The target is an acyl carrier protein from Verrucomicrobiota.

Target sequence: MNDKLLVIVNQVRANKALPLLPALESTDRLREDLGFESLDLAELTVRIEEEFGVDVFADGLVNTVGEIHDRLTGSRKG

Starting nanobody, numbered sequentially: QVQLQESGGGLVQPGGSLRLSCAASGLTAKYYVIGWFRQAPGKEREFVAMILPRVSFRDYADSVKGRFTISRDNGKNTVYLQMDSLKPEDTAVYYCAAFELTPGGISFPPDEDSWGQGTQVTVSS

In silico complex, binder last:
């Protein structure tokens, strides 16, 4: 799960011409730390849904990698 | 070919409300973004709001957060922009656009010739 998410994050970063990351931390913020703007978050959401079948924004705001993990593991709505 | 038709503009007093519609057709990609943009006379076209109809992602420009709400019809390619607490500064031609996801990501349309004719919103007393 972490390895697949890292690949997706790095694909979005590469499409934005950002350096690839070697790893993700649960505390990484999608905008401030991963460098994502609105269209990047849109692309991220779509690629996650394609890979995992999960709409990570379905139940509210998602700001960090850890929150994505929670949504992917079937964690309760926050 | 993607076709977009805006409607719902008009003249309204400050503090009033309007609801814009964007009817999209010709979308063939599984994933796409529909966004609203606006252009006042003598200014550059600016982003207002976007929605991914297939998923729950939405975003707004800071200048309209809390006043505008983007939404969609279930199962249709019609997107709405509910504009409340309108101000004279919201006066502009409002345009919608669709952006299909490709392997290279999602990007804005290449130039202004790809936009519809828009719908005028005028906020004045």
């Amino acid at each position: 799960m972490n390895d697949k998410l890292l690949v997706i994050v790095n694909q979005v970063r590469a499409n934005k011409a950002l350096p690839l990351l070697p790893a993700l931390e649960s505390t990484d913020r999608l905008r401030e730390d991963l460098g994502f703007e609105s269209l990047d978050l849109a692309e991220l959401t779509v690629r996650i849904e394609e890979e995992f079948g999960v709409d990570v924004f379905a139940d509210g705001l998602v700001n960090t990698v850890g929150e994505i993990h929670d949504r992917l593991t079937g964690s309760r709505k926050g | 070919q993607v076709q977009l038709q805006e409607s719902g503009g008009g003249l309204v007093q400050p503090g009033g409300s309007l609801r814009l519609s964007c009817a999209a057709s010709g979308l063939t990609a599984k994933y796409y973004v529909i966004g609203w943009f606006r252009q006042a006379p003598g200014k550059e076209r600016e982003f207002v709001a976007m929605i991914l109809p297939r998923v729950s992602f939405r975003d707004y420009a800071d200048s309209v957060k809390g006043r505008f709400t983007i939404s969609r019809d279930n199962g249709k390619n019609t997107v709405y922009l509910q504009m409340d607490s309108l101000k004279p500064e919201d006066t502009a031609v409002y345009y919608c656009a669709a952006f299909e996801l490709t392997p290279g990501g999602i990007s804005f349309p290449p130039d202004e010739d790809s936009w519809g004719q828009g719908t005028q919103v005028t906020v004045s007393s």

Every structure and every effect on binding described here comes from computation, not experiment.

## Step 1: Phe57Asp

The binder's Phe57, in CDR2, rests against the target's Ser38, Leu41, Ala42 and Phe57. Could Phe57Asp give the binder a tighter hold?

Prediction: No, a looser hold. The variant has no reliable modelled pose, probably because a small, charged side chain suits this largely nonpolar patch poorly. The starting design remains the parent sequence.

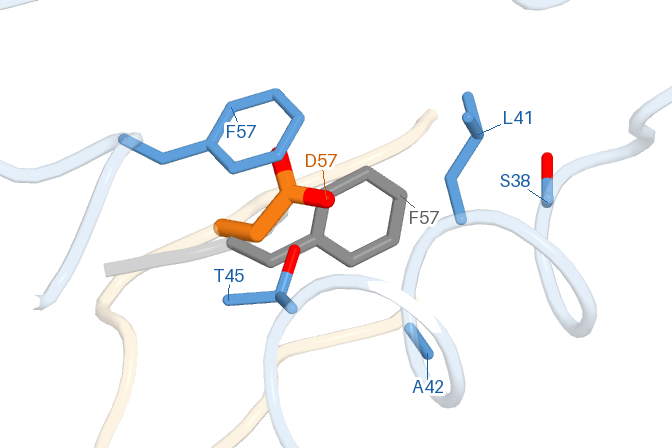
Phe57Asp overlaid on the parent's pose near target Ser38, Leu41, Ala42, Thr45 and Phe57, with the old side chain gray, the new one orange and target residues blue. Dashes in these pictures mark polar contacts in a single prediction; a bond that most other predictions lack is treated as absent in the text.

## Step 2: Phe99Tyr

Phe99, in the binder's CDR3, makes no lasting target contact. True or false: Phe99Tyr would boost affinity.

Prediction: False; computed affinity stays about level. Tyrosine also fails to engage the target, and binder Ile106 slips off target Leu39. The replacement is not kept.

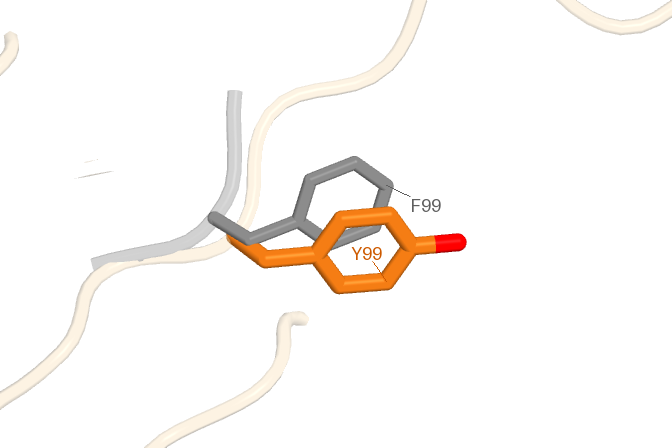
Phe99Tyr, with no target residue close enough to draw.

## Step 3: Leu101Trp, Ile106Trp, Asp113Asn

In CDR3, Leu101 touches target Val46, Ile106 touches target Leu39, and Asp113 has no steady partner. Weaker or stronger: the binder with Leu101Trp, Ile106Trp and Asp113Asn?

Prediction: Much stronger. Trp101 lies against the target's Glu43, Val46 and Arg47. Trp106 covers its Leu39, Ala42, Glu43 and Val46 and hydrogen-bonds to the Leu39 backbone. Asn113 stays uninvolved, and binder Pro103 loses a backbone hydrogen bond to target Arg47. The broad rings plausibly bury more helix surface, though no replacement is tested alone. This becomes the parent sequence.

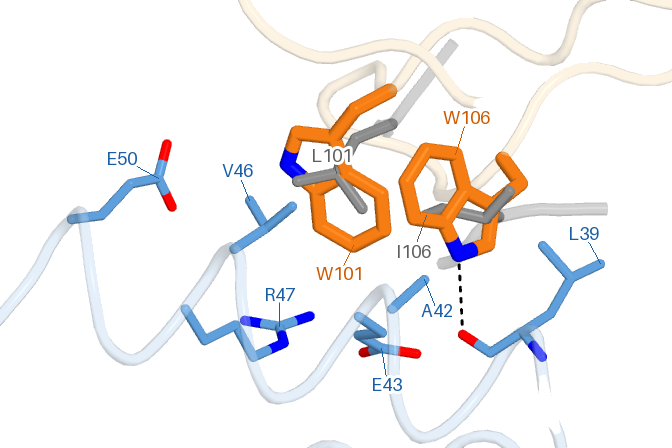
Leu101Trp and Ile106Trp beside target Leu39, Ala42, Glu43, Val46, Arg47 and Glu50.

## Step 4: Met50Thr, Ser56Tyr, Phe57Trp

In CDR2, Met50 touches target Ser38 and Leu39. Ser56 hydrogen-bonds to target Asp55 through both backbone and side chain and touches target Phe57, while binder Phe57 meets target Leu41, Ala42 and Phe57. Is Met50Thr with Ser56Tyr and Phe57Trp a downgrade from the parent sequence?

Prediction: Yes, a downgrade. Trp57 holds the same patch plus target Ser38, but Thr50 only grazes Ser38. Tyr56 shifts toward target Ala58 and bonds to Asp55 only through its backbone. The losses at 50 and 56 may outweigh the larger ring.

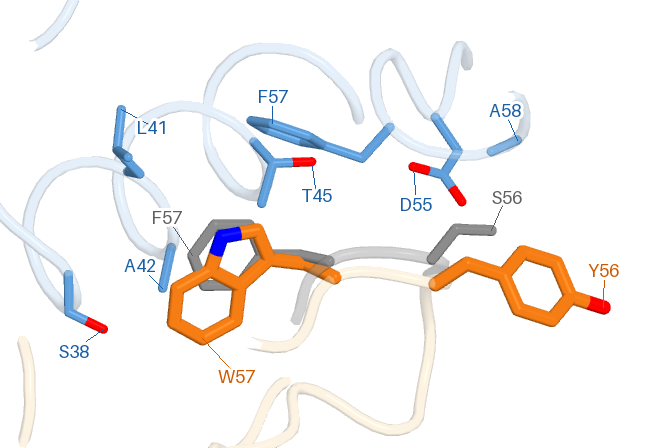
Phe57Trp and Ser56Tyr near target Ser38, Leu41, Ala42, Thr45, Asp55, Phe57 and Ala58.

## Step 5: Tyr31Leu, Arg54Tyr

Tyr31, in CDR1, lies against target Val46, Glu49 and Glu50 and hydrogen-bonds to Glu49; Arg54, in CDR2, has no steady contact. Quick check on Tyr31Leu with Arg54Tyr: gain, loss, or wash?

Prediction: A large loss, with no dependable pose. Leucine cannot donate a side-chain hydrogen bond, and removing arginine may reduce attraction to this acidic target. Either could contribute.

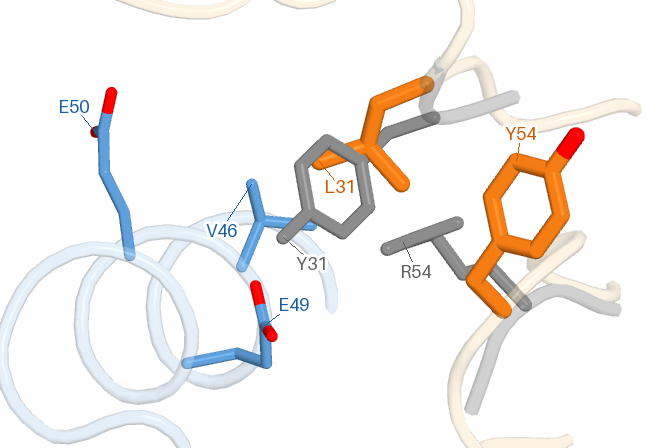
Tyr31Leu and Arg54Tyr, with target Val46, Glu49 and Glu50.

## Step 6: Val55Asp

The binder's Val55, in CDR2, touches target Thr45 and Asp55. Could Val55Asp tighten the hold?

Prediction: No, the modelled hold stays similar. The new aspartate sits near the like charges of target Glu49 and Asp55. Binder Tyr31 switches its hydrogen bond from target Glu49 to Glu50, and binder Lys30 gains a salt bridge to Glu50, perhaps offsetting the repulsion. Valine stays.

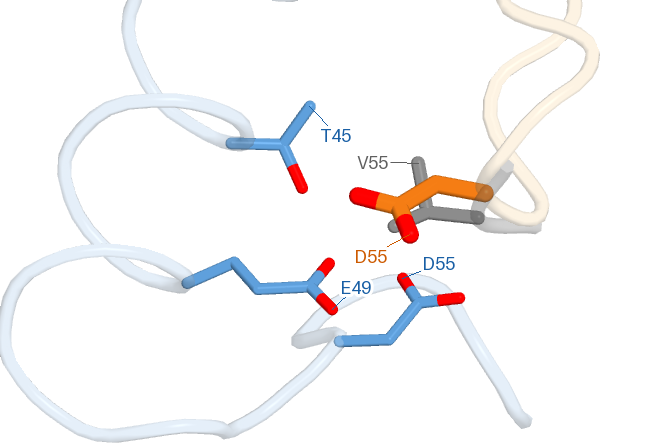
Val55Asp beside target Thr45, Glu49 and Asp55.

## Step 7: Trp101Arg, Trp106His

The binder's Trp101 and Trp106 together cover target Leu39, Ala42, Glu43, Val46 and Arg47. True or false: Trp101Arg with Trp106His would boost affinity.

Prediction: False; expected affinity is about unchanged. Arg101 forms salt bridges with target Glu43 and Glu50 and touches Val46, though it approaches the like-charged Arg47. His106 makes only a backbone hydrogen bond to Arg47, while binder Phe108 moves onto target Ala42, Glu43 and Val46. Charge pairing and this substitute ring seem to compensate. The parent sequence keeps its tryptophans.

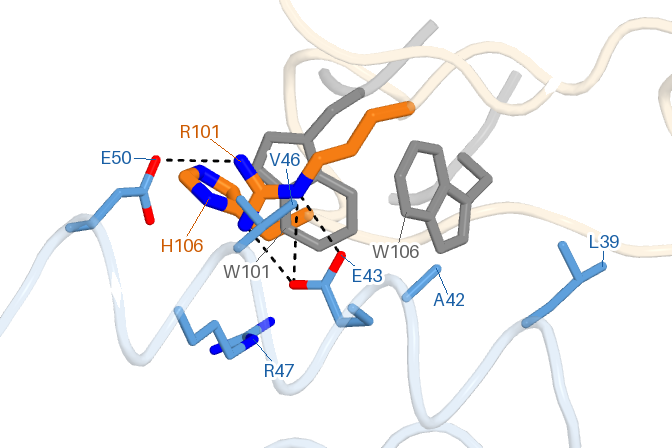
Trp101Arg and Trp106His near target Leu39, Ala42, Glu43, Val46, Arg47 and Glu50.

## Step 8: Ser56Ile, Trp101Gln

Binder Ser56 bonds to target Asp55 and touches target Phe57; binder Trp101 covers target Glu43, Val46 and Arg47. Weaker or stronger: the binder with Ser56Ile and Trp101Gln?

Prediction: Weaker. Ile56 keeps the backbone bond and touches target Ala58, but lacks a hydroxyl. Gln101 merely brushes target Val46 and Glu50. Offering neither a broad ring nor a positive charge, glutamine is a plausible cause, though not an isolated one.

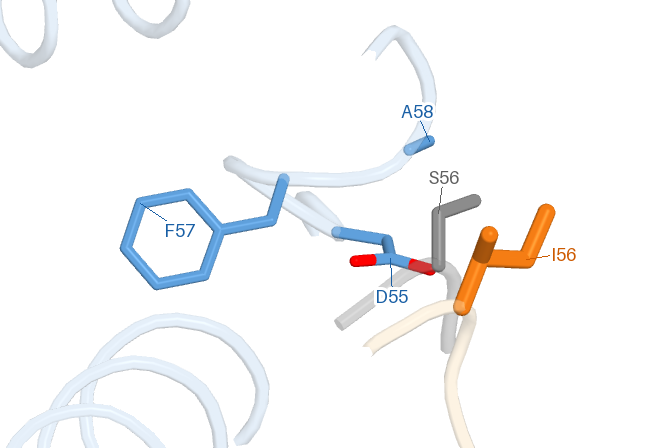
Ser56Ile beside target Asp55, Phe57 and Ala58.

## Step 9: Phe108Leu, Glu112Asp

Neither Phe108 nor Glu112, both in CDR3, steadily touches the target in the parent sequence. Should Phe108Leu with Glu112Asp be considered a downgrade?

Prediction: No, essentially a lateral move. The new residues also stay out of contact, which probably explains the indifference. Neither is kept.

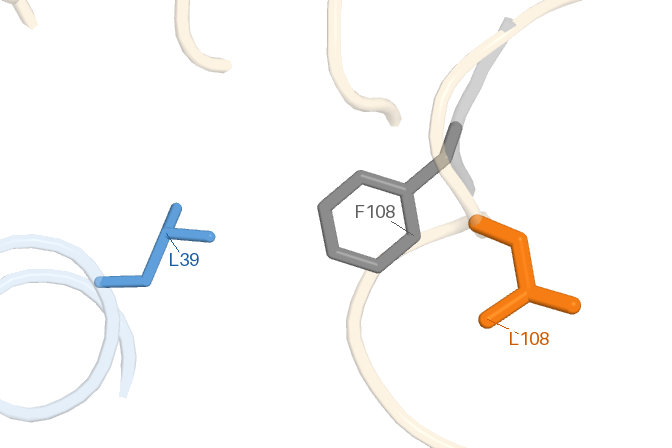
Phe108Leu near target Leu39.

## Step 10: Val55Leu

Binder Val55 still touches target Thr45 and Asp55. Val55Leu: gain, loss, or wash?

Prediction: Gain. Leucine keeps those contacts and extends to target Val46 and Glu49, although binder Leu52 loses Val46 and binder Tyr31 stops resting on target Glu50. The longer nonpolar side chain likely fills the space between helix and loop better. Leu55 joins the parent sequence.

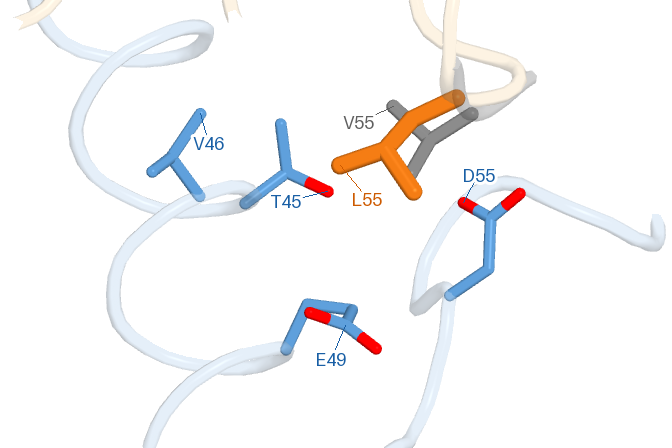
Val55Leu beside target Thr45, Val46, Glu49 and Asp55.

## Step 11: Val33Ala, Phe99Tyr

Val33, in CDR1, grazes target Leu39 and Ala42, while binder Phe99 has no steady contact. Could Val33Ala with Phe99Tyr give a tighter hold?

Prediction: Yes, a tighter hold in the model. Ala33 only brushes target Leu39, but Tyr99 now settles against it. Binder Leu52 gains target Thr45 and Val46, and binder Ser56 gains Ala58. Phe99Tyr alone made little difference in an earlier parent, so the smaller alanine may make room for closer seating. Both replacements carry forward.

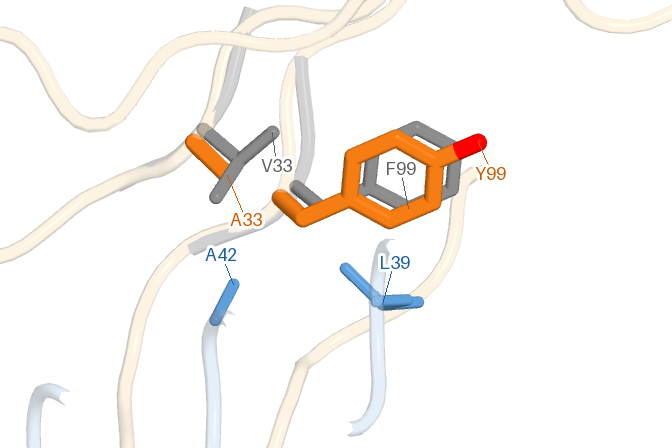
Val33Ala and Phe99Tyr near target Leu39 and Ala42.

## Step 12: Leu55Ala, Ser56Pro, Phe57Tyr

The binder's Leu55, Ser56 and Phe57 span the target from helical Ser38 to Ala58 in the loop, with Ser56 bonded to target Asp55. True or false: Leu55Ala, Ser56Pro and Phe57Tyr together would boost affinity.

Prediction: False; computed affinity falls sharply, and no trustworthy pose emerges. Alanine shortens the reach, proline has neither a backbone NH nor a hydroxyl, and tyrosine brings a polar group to a largely nonpolar patch. Any of these could be responsible.

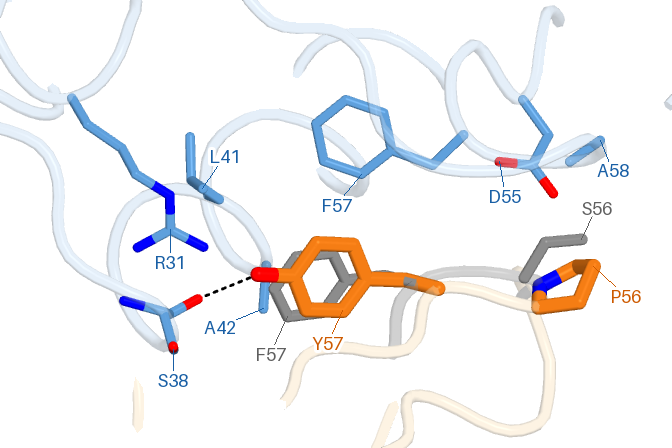
Phe57Tyr and Ser56Pro near target Arg31, Ser38, Leu41, Ala42, Asp55, Phe57 and Ala58.

## Step 13: Leu55Thr, Asp59Asn

Binder Leu55 touches target Thr45, Val46, Glu49 and Asp55. Asp59, also in CDR2, forms a salt bridge with target Arg31 and hydrogen-bonds to Ser38. Weaker or stronger: the binder with Leu55Thr and Asp59Asn?

Prediction: Much weaker. Thr55 retains only target Thr45. Asn59 hydrogen-bonds to Arg31 and Ser38 but cannot pair charges. Since valine and aspartate perform alike at 55, the lost salt bridge may well add to the cost of losing leucine.

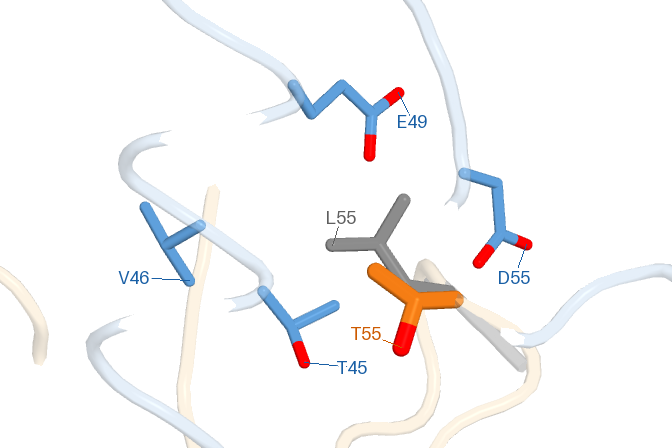
Leu55Thr beside target Thr45, Val46, Glu49 and Asp55.

## Step 14: Leu52Glu, Phe108Val

Leu52, in CDR2, sits on target Ala42, Thr45 and Val46; binder Phe108 now touches target Leu39. Is Leu52Glu with Phe108Val a downgrade from the parent sequence?

Prediction: Yes, a steep downgrade, without a credible pose. Burying a charge against the helix's nonpolar face is the likelier problem, since leucine is tolerated at 108, but valine there is never tested alone.

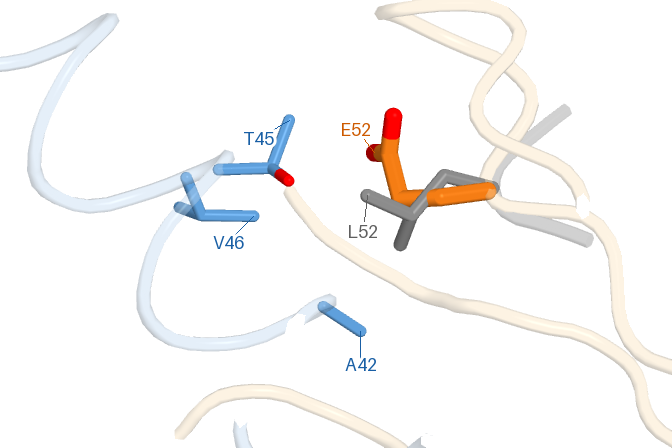
Leu52Glu overlaid on the parent's pose beside target Ala42, Thr45 and Val46.

## Step 15: Tyr31Trp, Pro103Gly

Binder Tyr31 touches target Val46 and hydrogen-bonds to Glu49; Pro103, in CDR3, has no steady contact. Quick check on Tyr31Trp with Pro103Gly: gain, loss, or wash?

Prediction: Gain. Trp31 covers target Val46 and Glu49 and hydrogen-bonds to Glu50, while binder Trp101 loses a bond to Glu50. Gly103 scarcely meets target Arg47, but its neighbour Gly104 gains backbone hydrogen bonds to target Asn15 and Arg47. The larger ring, a more flexible loop, or both may help. This becomes the parent sequence.

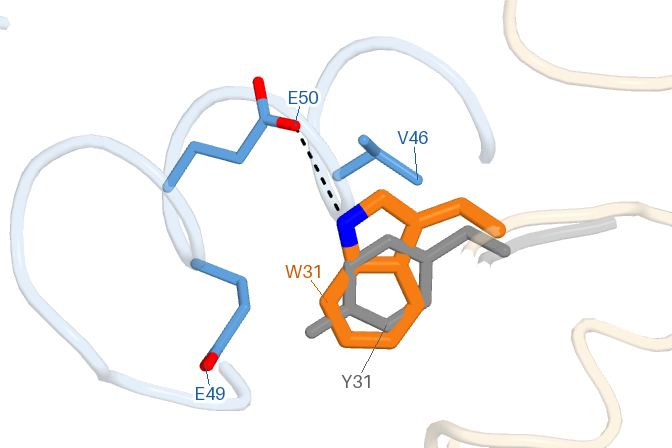
Tyr31Trp beside target Val46, Glu49 and Glu50.

## Step 16: Leu55Ala, Trp106Phe

Binder Leu55 spans target Thr45, Val46, Glu49 and Asp55. Binder Trp106 covers target Leu39, Ala42, Glu43 and Val46, bonding to the Leu39 backbone. Could Leu55Ala with Trp106Phe tighten the hold?

Prediction: No, the modelled hold loosens. Ala55 only skims target Thr45 and Asp55. Phe106 covers the same residues as tryptophan but lacks the ring NH for the hydrogen bond. Both losses probably count.

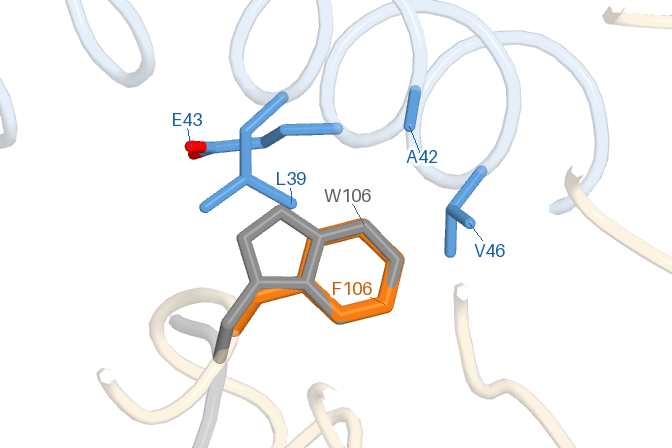
Trp106Phe beside target Leu39, Ala42, Glu43 and Val46.

## Step 17: Met50Val, Trp101Val

Binder Met50 touches target Ser38 and Leu39; binder Trp101 covers target Glu43, Val46 and Arg47. True or false: Met50Val with Trp101Val would boost affinity.

Prediction: False; expected affinity goes down. Val50 preserves its contacts, but Val101 reaches only target Val46, and binder Gly104 loses its bonds to Asn15 and Arg47. This suggests, without proving it, that the large residue at 101 supports CDR3's position.

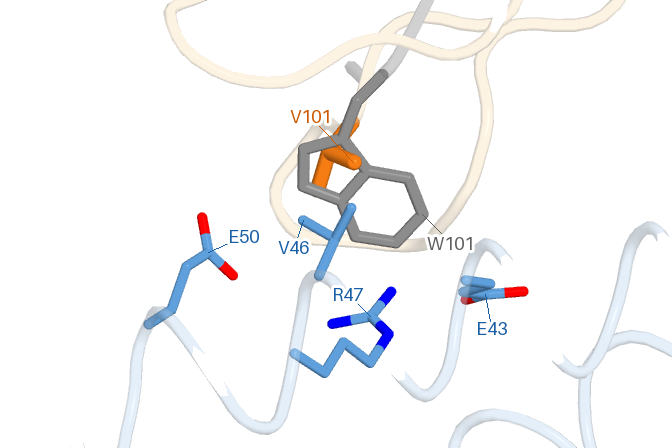
Trp101Val near target Glu43, Val46, Arg47 and Glu50.

## Step 18: Ser56Gly, Pro110Asn

Binder Ser56 bonds to target Asp55 and touches target Phe57 and Ala58; Pro110, in CDR3, has no steady contact. Weaker or stronger: the binder with Ser56Gly and Pro110Asn?

Prediction: Neither. Gly56 keeps just the backbone bond, and Asn110 stays uninvolved. Binder Phe57 and Asp59 pick up target Leu61, possibly compensating. The serine hydroxyl appears dispensable here, and the parent sequence stands.

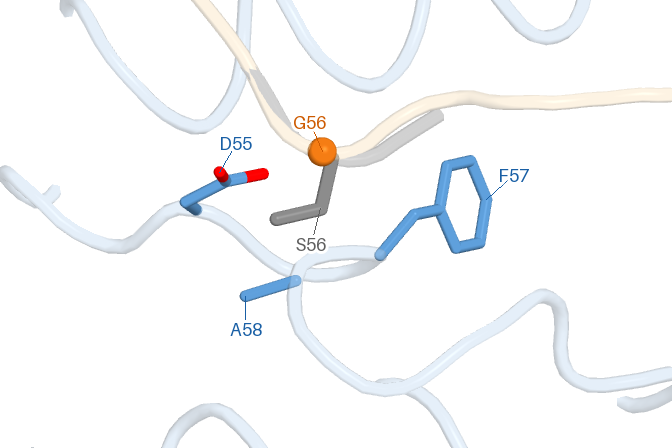
Ser56Gly beside target Asp55, Phe57 and Ala58.

## What the predictions favor

The best design is the one from step 15, predicted with a confident interface to bind far better than the start. It carries Tyr31Trp, Val33Ala, Val55Leu, Phe99Tyr, Leu101Trp, Pro103Gly, Ile106Trp and Asp113Asn.

Final sequence: QVQLQESGGGLVQPGGSLRLSCAASGLTAKWYAIGWFRQAPGKEREFVAMILPRLSFRDYADSVKGRFTISRDNGKNTVYLQMDSLKPEDTAVYYCAAYEWTGGGWSFPPDENSWGQGTQVTVSS

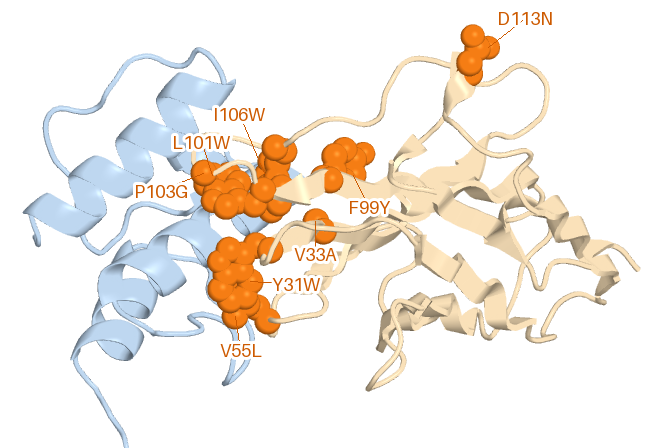
The final complex, with the target pale blue, the binder pale orange and side chains that differ from the start as orange spheres.

The predictions favor broad coverage of the target's helical face from Leu39 to Glu50. Tryptophans at binder positions 31, 101 and 106 provide it, with hydrogen bonds from 31 and 106, although arginine at 101 paired with histidine at 106 does about as well. Nonpolar Met50, Leu52, Leu55 and Phe57 extend the coverage toward the target's loop, and Tyr99, alongside a small Ala33, meets target Leu39.

At the edges, the models favor an acidic residue at binder 59 facing target Arg31, a small residue at 56 whose backbone can bond to target Asp55, and a flexible CDR3 that brings Gly104 to target Asn15 and Arg47.

They argue against negative charge at binder 52 or 57, proline or bulky residues at 56, leucine at 31, alanine or threonine at 55, and valine or glutamine at 101. Of these warnings, only the one against aspartate at 57 rests on a replacement tested alone.